# Variants of a nanobody against RusA

The target was the crossover junction endodeoxyribonuclease RusA from Nocardiopsaceae.

Target sequence: MTTPTTGRTVIVTLPPKLPLLSSNQRPHWATKARRTRLIRDTAAWTTRALREAPMQRAVVTAVVHPKTNRQFDPDNYHPTAKAALDGVVDAGLLPDDDKRHVIRTSYEAGPKTPEGWRFELRIEEVA

Starting nanobody, numbered sequentially along the chain: EVQLVESGGGVVQPGGSLRLSCAASGSVTLGNIAYWYRQAAGIERELIATIIHTGITKYVDSVKGRFTISRDNSENTMYLQMNSLRAEDTGLYYCAALQIEGERLVFYWGQGTLVTVSS

Every structure and every effect on binding described here was predicted by computation, and none was measured.

## CDR2 and CDR3 at the rim of the site

The first round changed the binder's Thr54 to Ser, and the variant ranked about the same as the starting design. In CDR2, Thr54 had rested against Thr13 on a strand of the target, whereas serine, lacking the methyl group, made no lasting contact. That small contact apparently counted for little. The starting design remained the template, the best design so far, on which the next replacement was made.

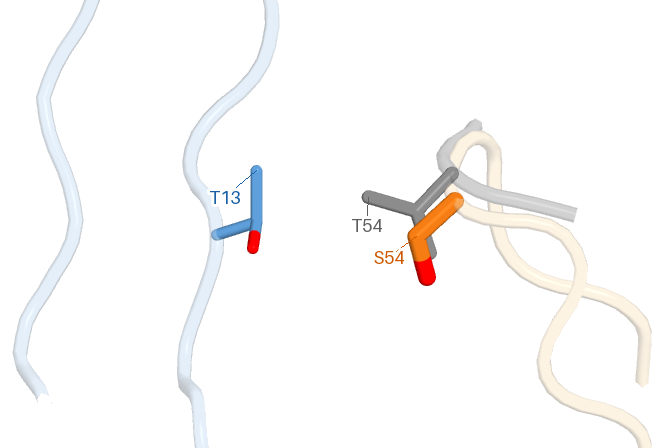
Thr54 to Ser is shown beside target Thr13, with the old side chain in gray, the new one in orange and the target in blue. These views use one predicted model apiece and draw its polar contacts as dashes; the discussion ignores those that don't recur across predictions.

Round 2, Lys58 to Met in CDR2, ranked far worse and was dropped. Lysine had lain against the target's Leu50 and formed a salt bridge with its Glu52, where a helix gives way to a loop. Methionine is similarly long and flexible but uncharged, and the nanobody settled in a different pose, with Met58 against target Trp45. The charge pair had probably helped to fix the binder's orientation.

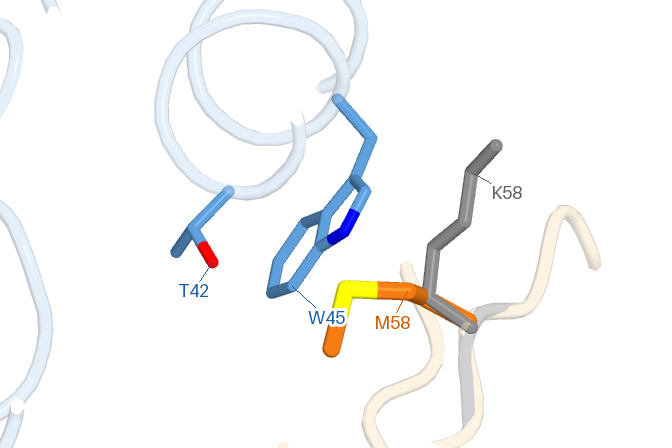
Lys58 to Met is shown with target Thr42 and Trp45, the old binder superposed on the new pose.

In round 3, Ile100 to His in CDR3 ranked far worse than the template, which kept its isoleucine. That side chain had packed against Pro15 and Leu18 in a loop of the target. Histidine found no stable partner, and the binder docked differently. A flat, polar ring seemed a poor substitute for branched hydrocarbon on this nonpolar patch.

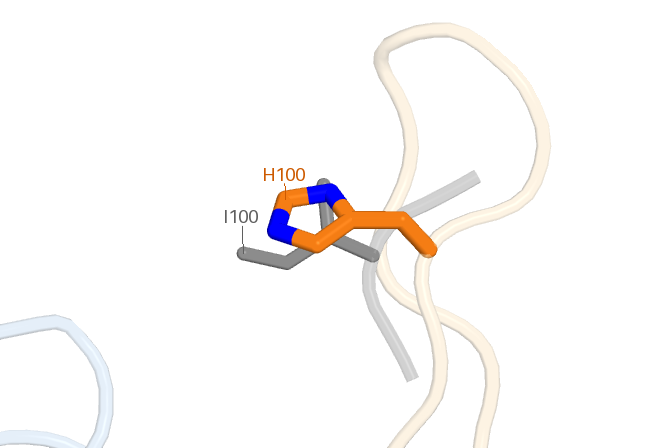
Ile100 to His is shown with the old binder superposed on the new pose and no target residue near enough to draw.

Round 4 changed Lys58 to Arg in CDR2, and the design ranked better. Arginine preserved the packing on target Leu50 and the salt bridge to Glu52, while adding a hydrogen bond to the Leu50 backbone and packing against target Arg51. Elsewhere, the binder's Glu103 gained packing on target Arg35. The likely advantage lay in the guanidinium group, which keeps the positive charge but reaches farther and offers more hydrogen-bond donors. Arg58 was carried forward in the new template.

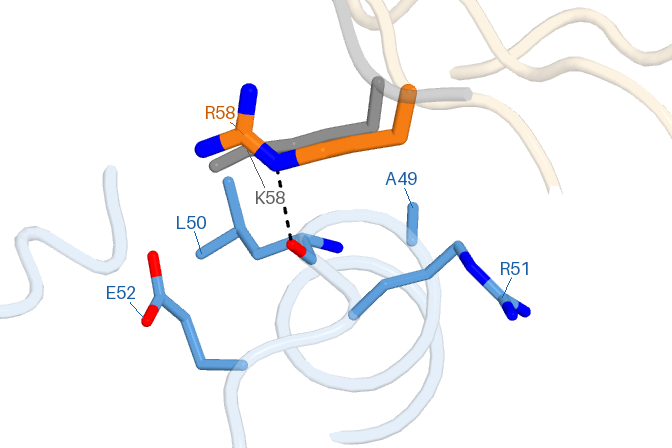
Lys58 to Arg is shown with target Ala49, Leu50, Arg51 and Glu52.

## CDR3 and CDR1 along the target helix

Round 5, Arg104 to Pro in CDR3, ranked far worse and left the template unchanged. Arg104 had only grazed Leu38 on the target helix, yet the proline variant could not be placed on the target with any confidence. Losing so faint a contact hardly explained the result. Proline restricts the backbone and removes an amide hydrogen, so it may have distorted the loop between the binder's Glu103 and Leu105, both of which engaged the helix.

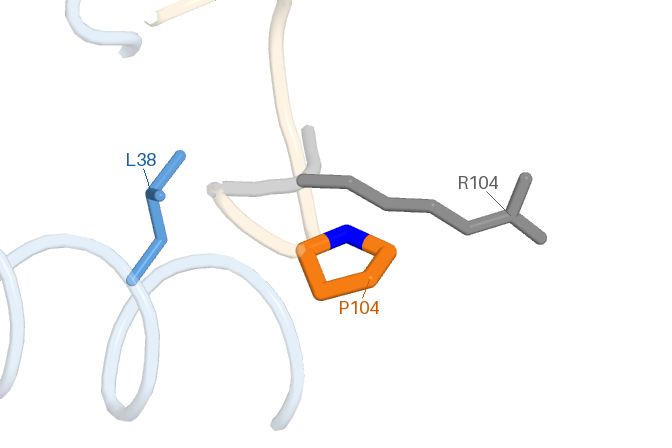
Arg104 to Pro is shown near target Leu38, with the variant superposed on the earlier design's pose.

With Gly31 to Asp in CDR1, round 6 ranked better, and Asp31 joined Arg58 in the template. Neither glycine nor aspartate touched the target consistently, so the contacts did not explain the gain. Replacing glycine may have narrowed the range of shapes open to CDR1, or the negative charge may have acted at a distance on this arginine-rich target, but both ideas remained conjecture.

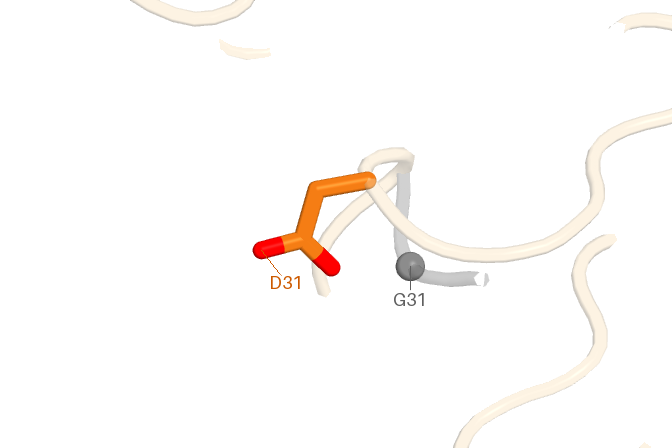
Gly31 to Asp is shown with no target residue close enough to draw.

The replacement in round 7 was Phe107 to Ile in CDR3, which ranked worse. Both side chains packed against the target's Trp45, and the variant even gained contacts from binder Ile33 to target Thr46 and from binder Tyr35 to Trp45. A longer list of contacts therefore did not mean a better design. The flat phenyl ring plausibly fitted the tryptophan more closely than a smaller, branched side chain could. Phe107 stayed.

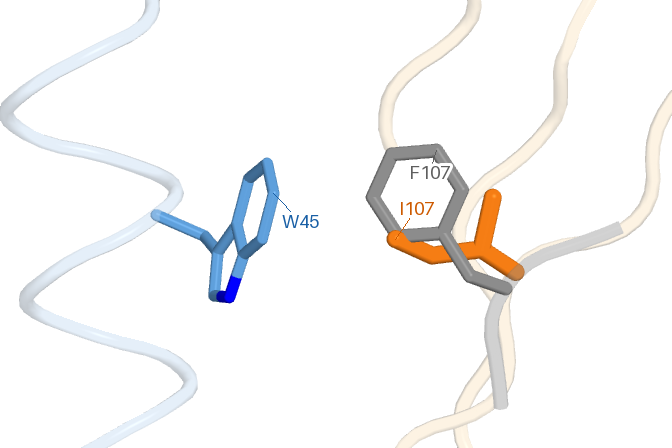
Phe107 to Ile is shown against target Trp45.

Round 8 changed Gly102 to Asp in CDR3 and ranked level with the template. Glycine had brushed the target's Pro19 and Leu38, while aspartate held no regular contact. Nearby, binder Glu103 gained packing on Pro19 and binder Ile100 lost its contact with target Pro15. These small shifts may have offset one another, and the replacement was not kept.

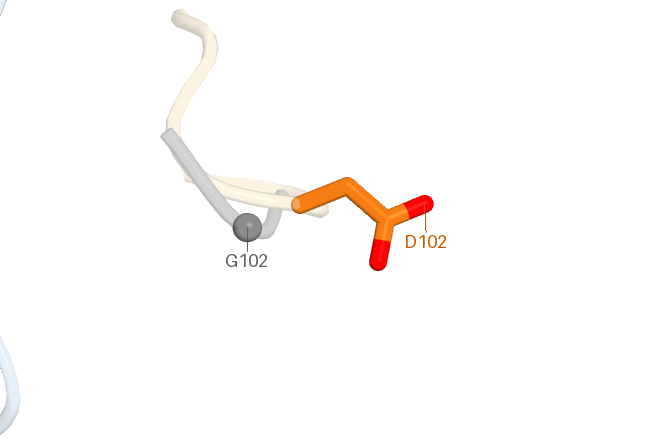
Gly102 to Asp is shown without target residues, as none lay close enough.

Arg104 to Gly, in round 9, left the ranking essentially unchanged and was not adopted. Glycine skimmed target Leu38 much as arginine had, and the binder's Glu103 picked up packing on target Arg34. Since the whole side chain could go without apparent cost, proline's effect at this position more likely came from its constraint on the backbone.

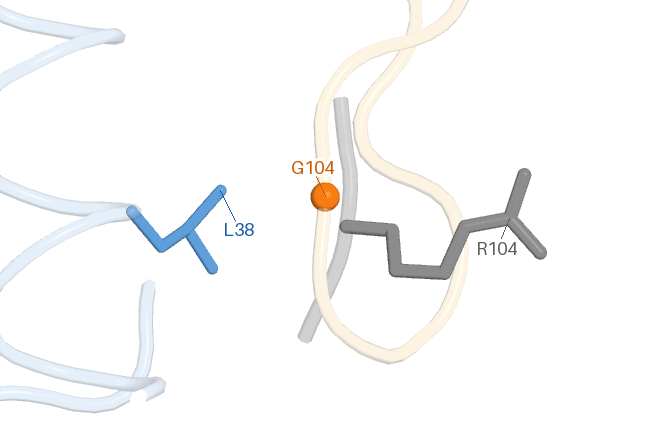
Arg104 to Gly is shown beside target Leu38.

Round 10 tried Arg104 to Ile, which also ranked about the same, so the template retained arginine. A hydrophobic side chain might have nestled against target Leu38, but isoleucine made only the same glancing contact. With long and charged, absent, and branched side chains all ranking alike, binder position 104 looked mainly like a connector within the loop.

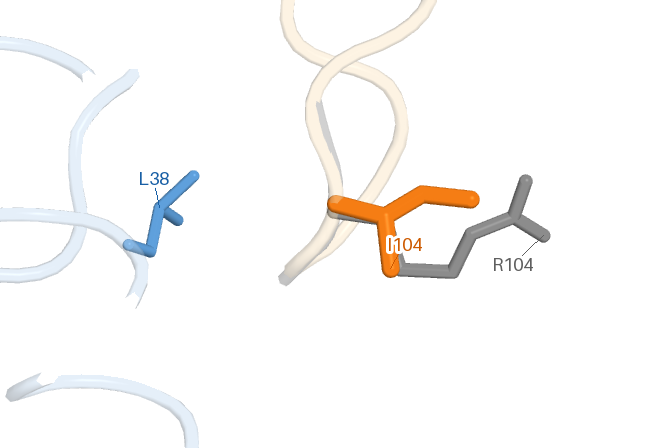
Arg104 to Ile is shown beside target Leu38.

## CDR1 and CDR2 between the target's Pro15 and Trp45

In round 11, Asn32 to Phe in CDR1 ranked better. Asparagine had packed on target Pro15 alone, and phenylalanine kept that contact while reaching Thr42 on the target helix. The larger, nonpolar ring thus spanned the loop and the helix, probably burying surface that the short amide had left open. The template now carried Asp31, Phe32 and Arg58.

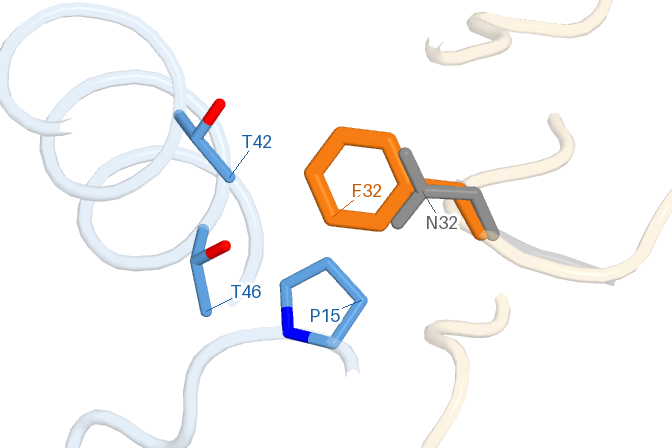
Asn32 to Phe is shown with target Pro15, Thr42 and Thr46.

Round 12 changed His53 to Tyr in CDR2, and the variant ranked worse. Histidine had hydrogen-bonded to the backbone of target Thr13 and lain against Leu14 and Pro15. Tyrosine spread along the target from Thr13 to Pro16 and bonded to the Leu14 backbone instead, while binder Ile52 came against target Ala49 and Leu50. The broader footprint offered no obvious reason for the decline, although the smaller ring and its original hydrogen bond may have suited the local geometry better. His53 was retained.

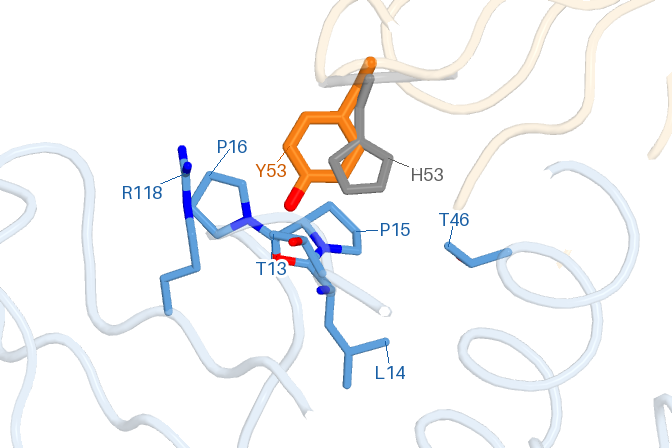
His53 to Tyr is shown with target Thr13, Leu14, Pro15, Pro16, Thr46 and Arg118.

Ile33 to Met, the CDR1 replacement of round 13, ranked worse and was set aside. In the template, isoleucine touched the target's Trp45 and Ala49, a helical turn apart. Methionine kept only Trp45, and a new contact between that tryptophan and binder Tyr35 evidently did not compensate. A compact, branched side chain probably fitted this face of the helix better than a flexible, linear one.

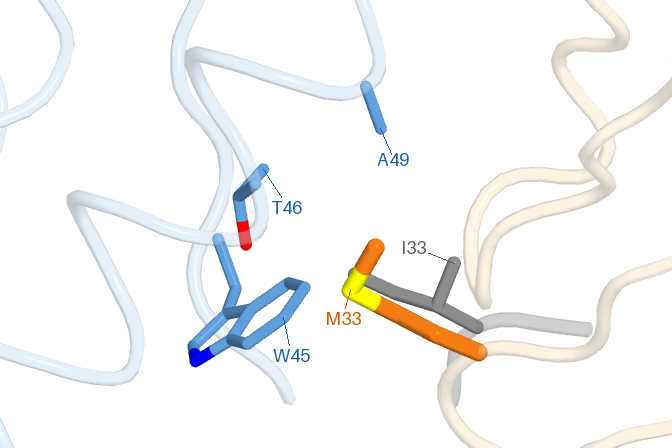
Ile33 to Met is shown with target Trp45, Thr46 and Ala49.

## The target helix from Arg34 to Ala49

Round 14 changed Gly102 to Arg in CDR3, with no appreciable change in rank. Arginine found no steady partner, where glycine had lightly touched target Leu38. The binder's Glu103 gained packing on target Pro19 and Arg35, while its Ile100 and Leu105 lost target Pro15 and Leu38, respectively. Neither charge had helped or hurt at position 102, as might be expected of a side chain facing solvent, and the template kept glycine.

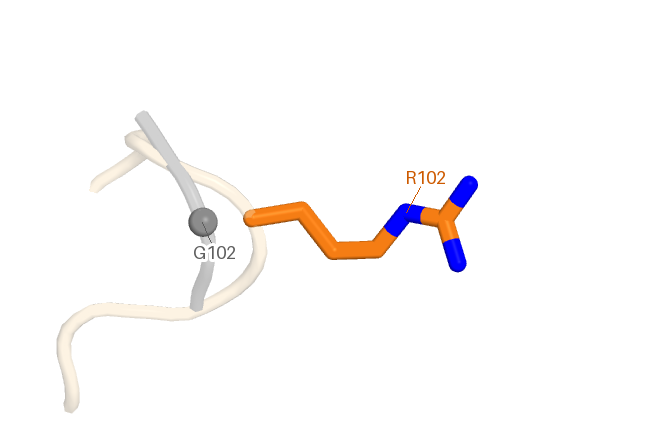
Gly102 to Arg is shown with no target residue within drawing distance.

For round 15 the replacement was Glu103 to Phe in CDR3, and it ranked on a par with the template. Glutamate had formed salt bridges with the target's Arg34 and Arg35. Phenylalanine packed against those same arginines, and binder Leu105 gained a contact with target Trp45. Exposed salt bridges often yield little net energy because water competes for the charges, and aromatic rings can lie favorably against arginine, so the exchange may have been an even one. Glu103 remained in place.

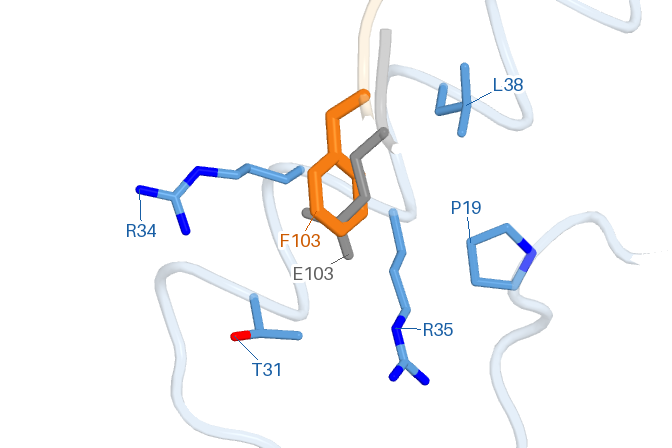
Glu103 to Phe is shown with target Pro19, Thr31, Arg34, Arg35 and Leu38.

Round 16, Ile33 to His in CDR1, ranked worse and was not carried forward. Histidine packed on the target's Trp45 and Thr46, giving up isoleucine's contact with Ala49. Methionine had lost that same contact, which suggested that shape mattered here, since histidine's polarity could not explain both results.

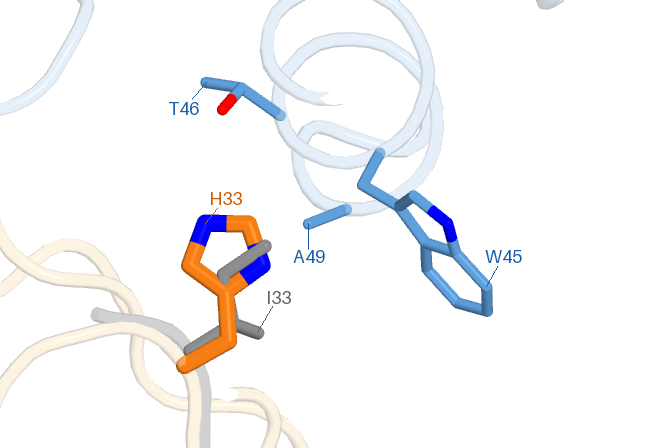
Ile33 to His is shown with target Trp45, Thr46 and Ala49.

## The interface as a whole

The best design was the template from round 11, which combined Gly31 to Asp, Asn32 to Phe and Lys58 to Arg. It ranked far better than the starting nanobody, and its interface was predicted with confidence.

Final sequence: EVQLVESGGGVVQPGGSLRLSCAASGSVTLDFIAYWYRQAAGIERELIATIIHTGITRYVDSVKGRFTISRDNSENTMYLQMNSLRAEDTGLYYCAALQIEGERLVFYWGQGTLVTVSS

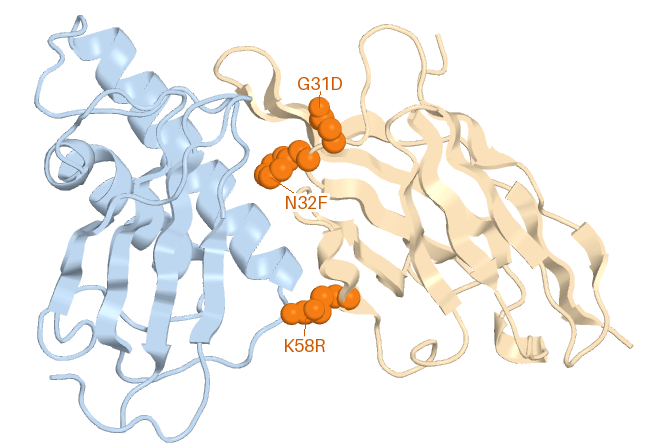
The whole final complex is shown with the target in pale blue, the binder in pale orange and the side chains that differ from the start as orange spheres.

The predictions favored a binder that laid well-fitted nonpolar side chains over the target's helix and the loop around its Pro15. The binder's Phe32 and Ile100 each spanned the two, Ile33 and Leu98 met target Trp45, Ile56 met target Leu50, and Leu105 lay along target Leu38 and Asp41. Among the residues tried, isoleucine was preferred at binder positions 33 and 100, and phenylalanine at 32 and 107, although Phe107 was not among the final model's steady contacts.

Around that center, the predictions favored binder His53, hydrogen-bonded to the backbone of target Thr13, and a positive residue at 58, preferably arginine, to pair with target Glu52. Opposite the target's Arg34 and Arg35, either glutamate or phenylalanine served at binder position 103. Aspartate was preferred to glycine at 31 without any steady contact, while 54, 102 and 104 showed some tolerance for change.

The changes to avoid in the binder, according to these predictions, were above all methionine at 58, histidine at 100 and proline at 104, each of which altered the pose or left it uncertain. Methionine or histidine at 33, tyrosine at 53 and isoleucine at 107 were also disfavored, even where they brought new contacts.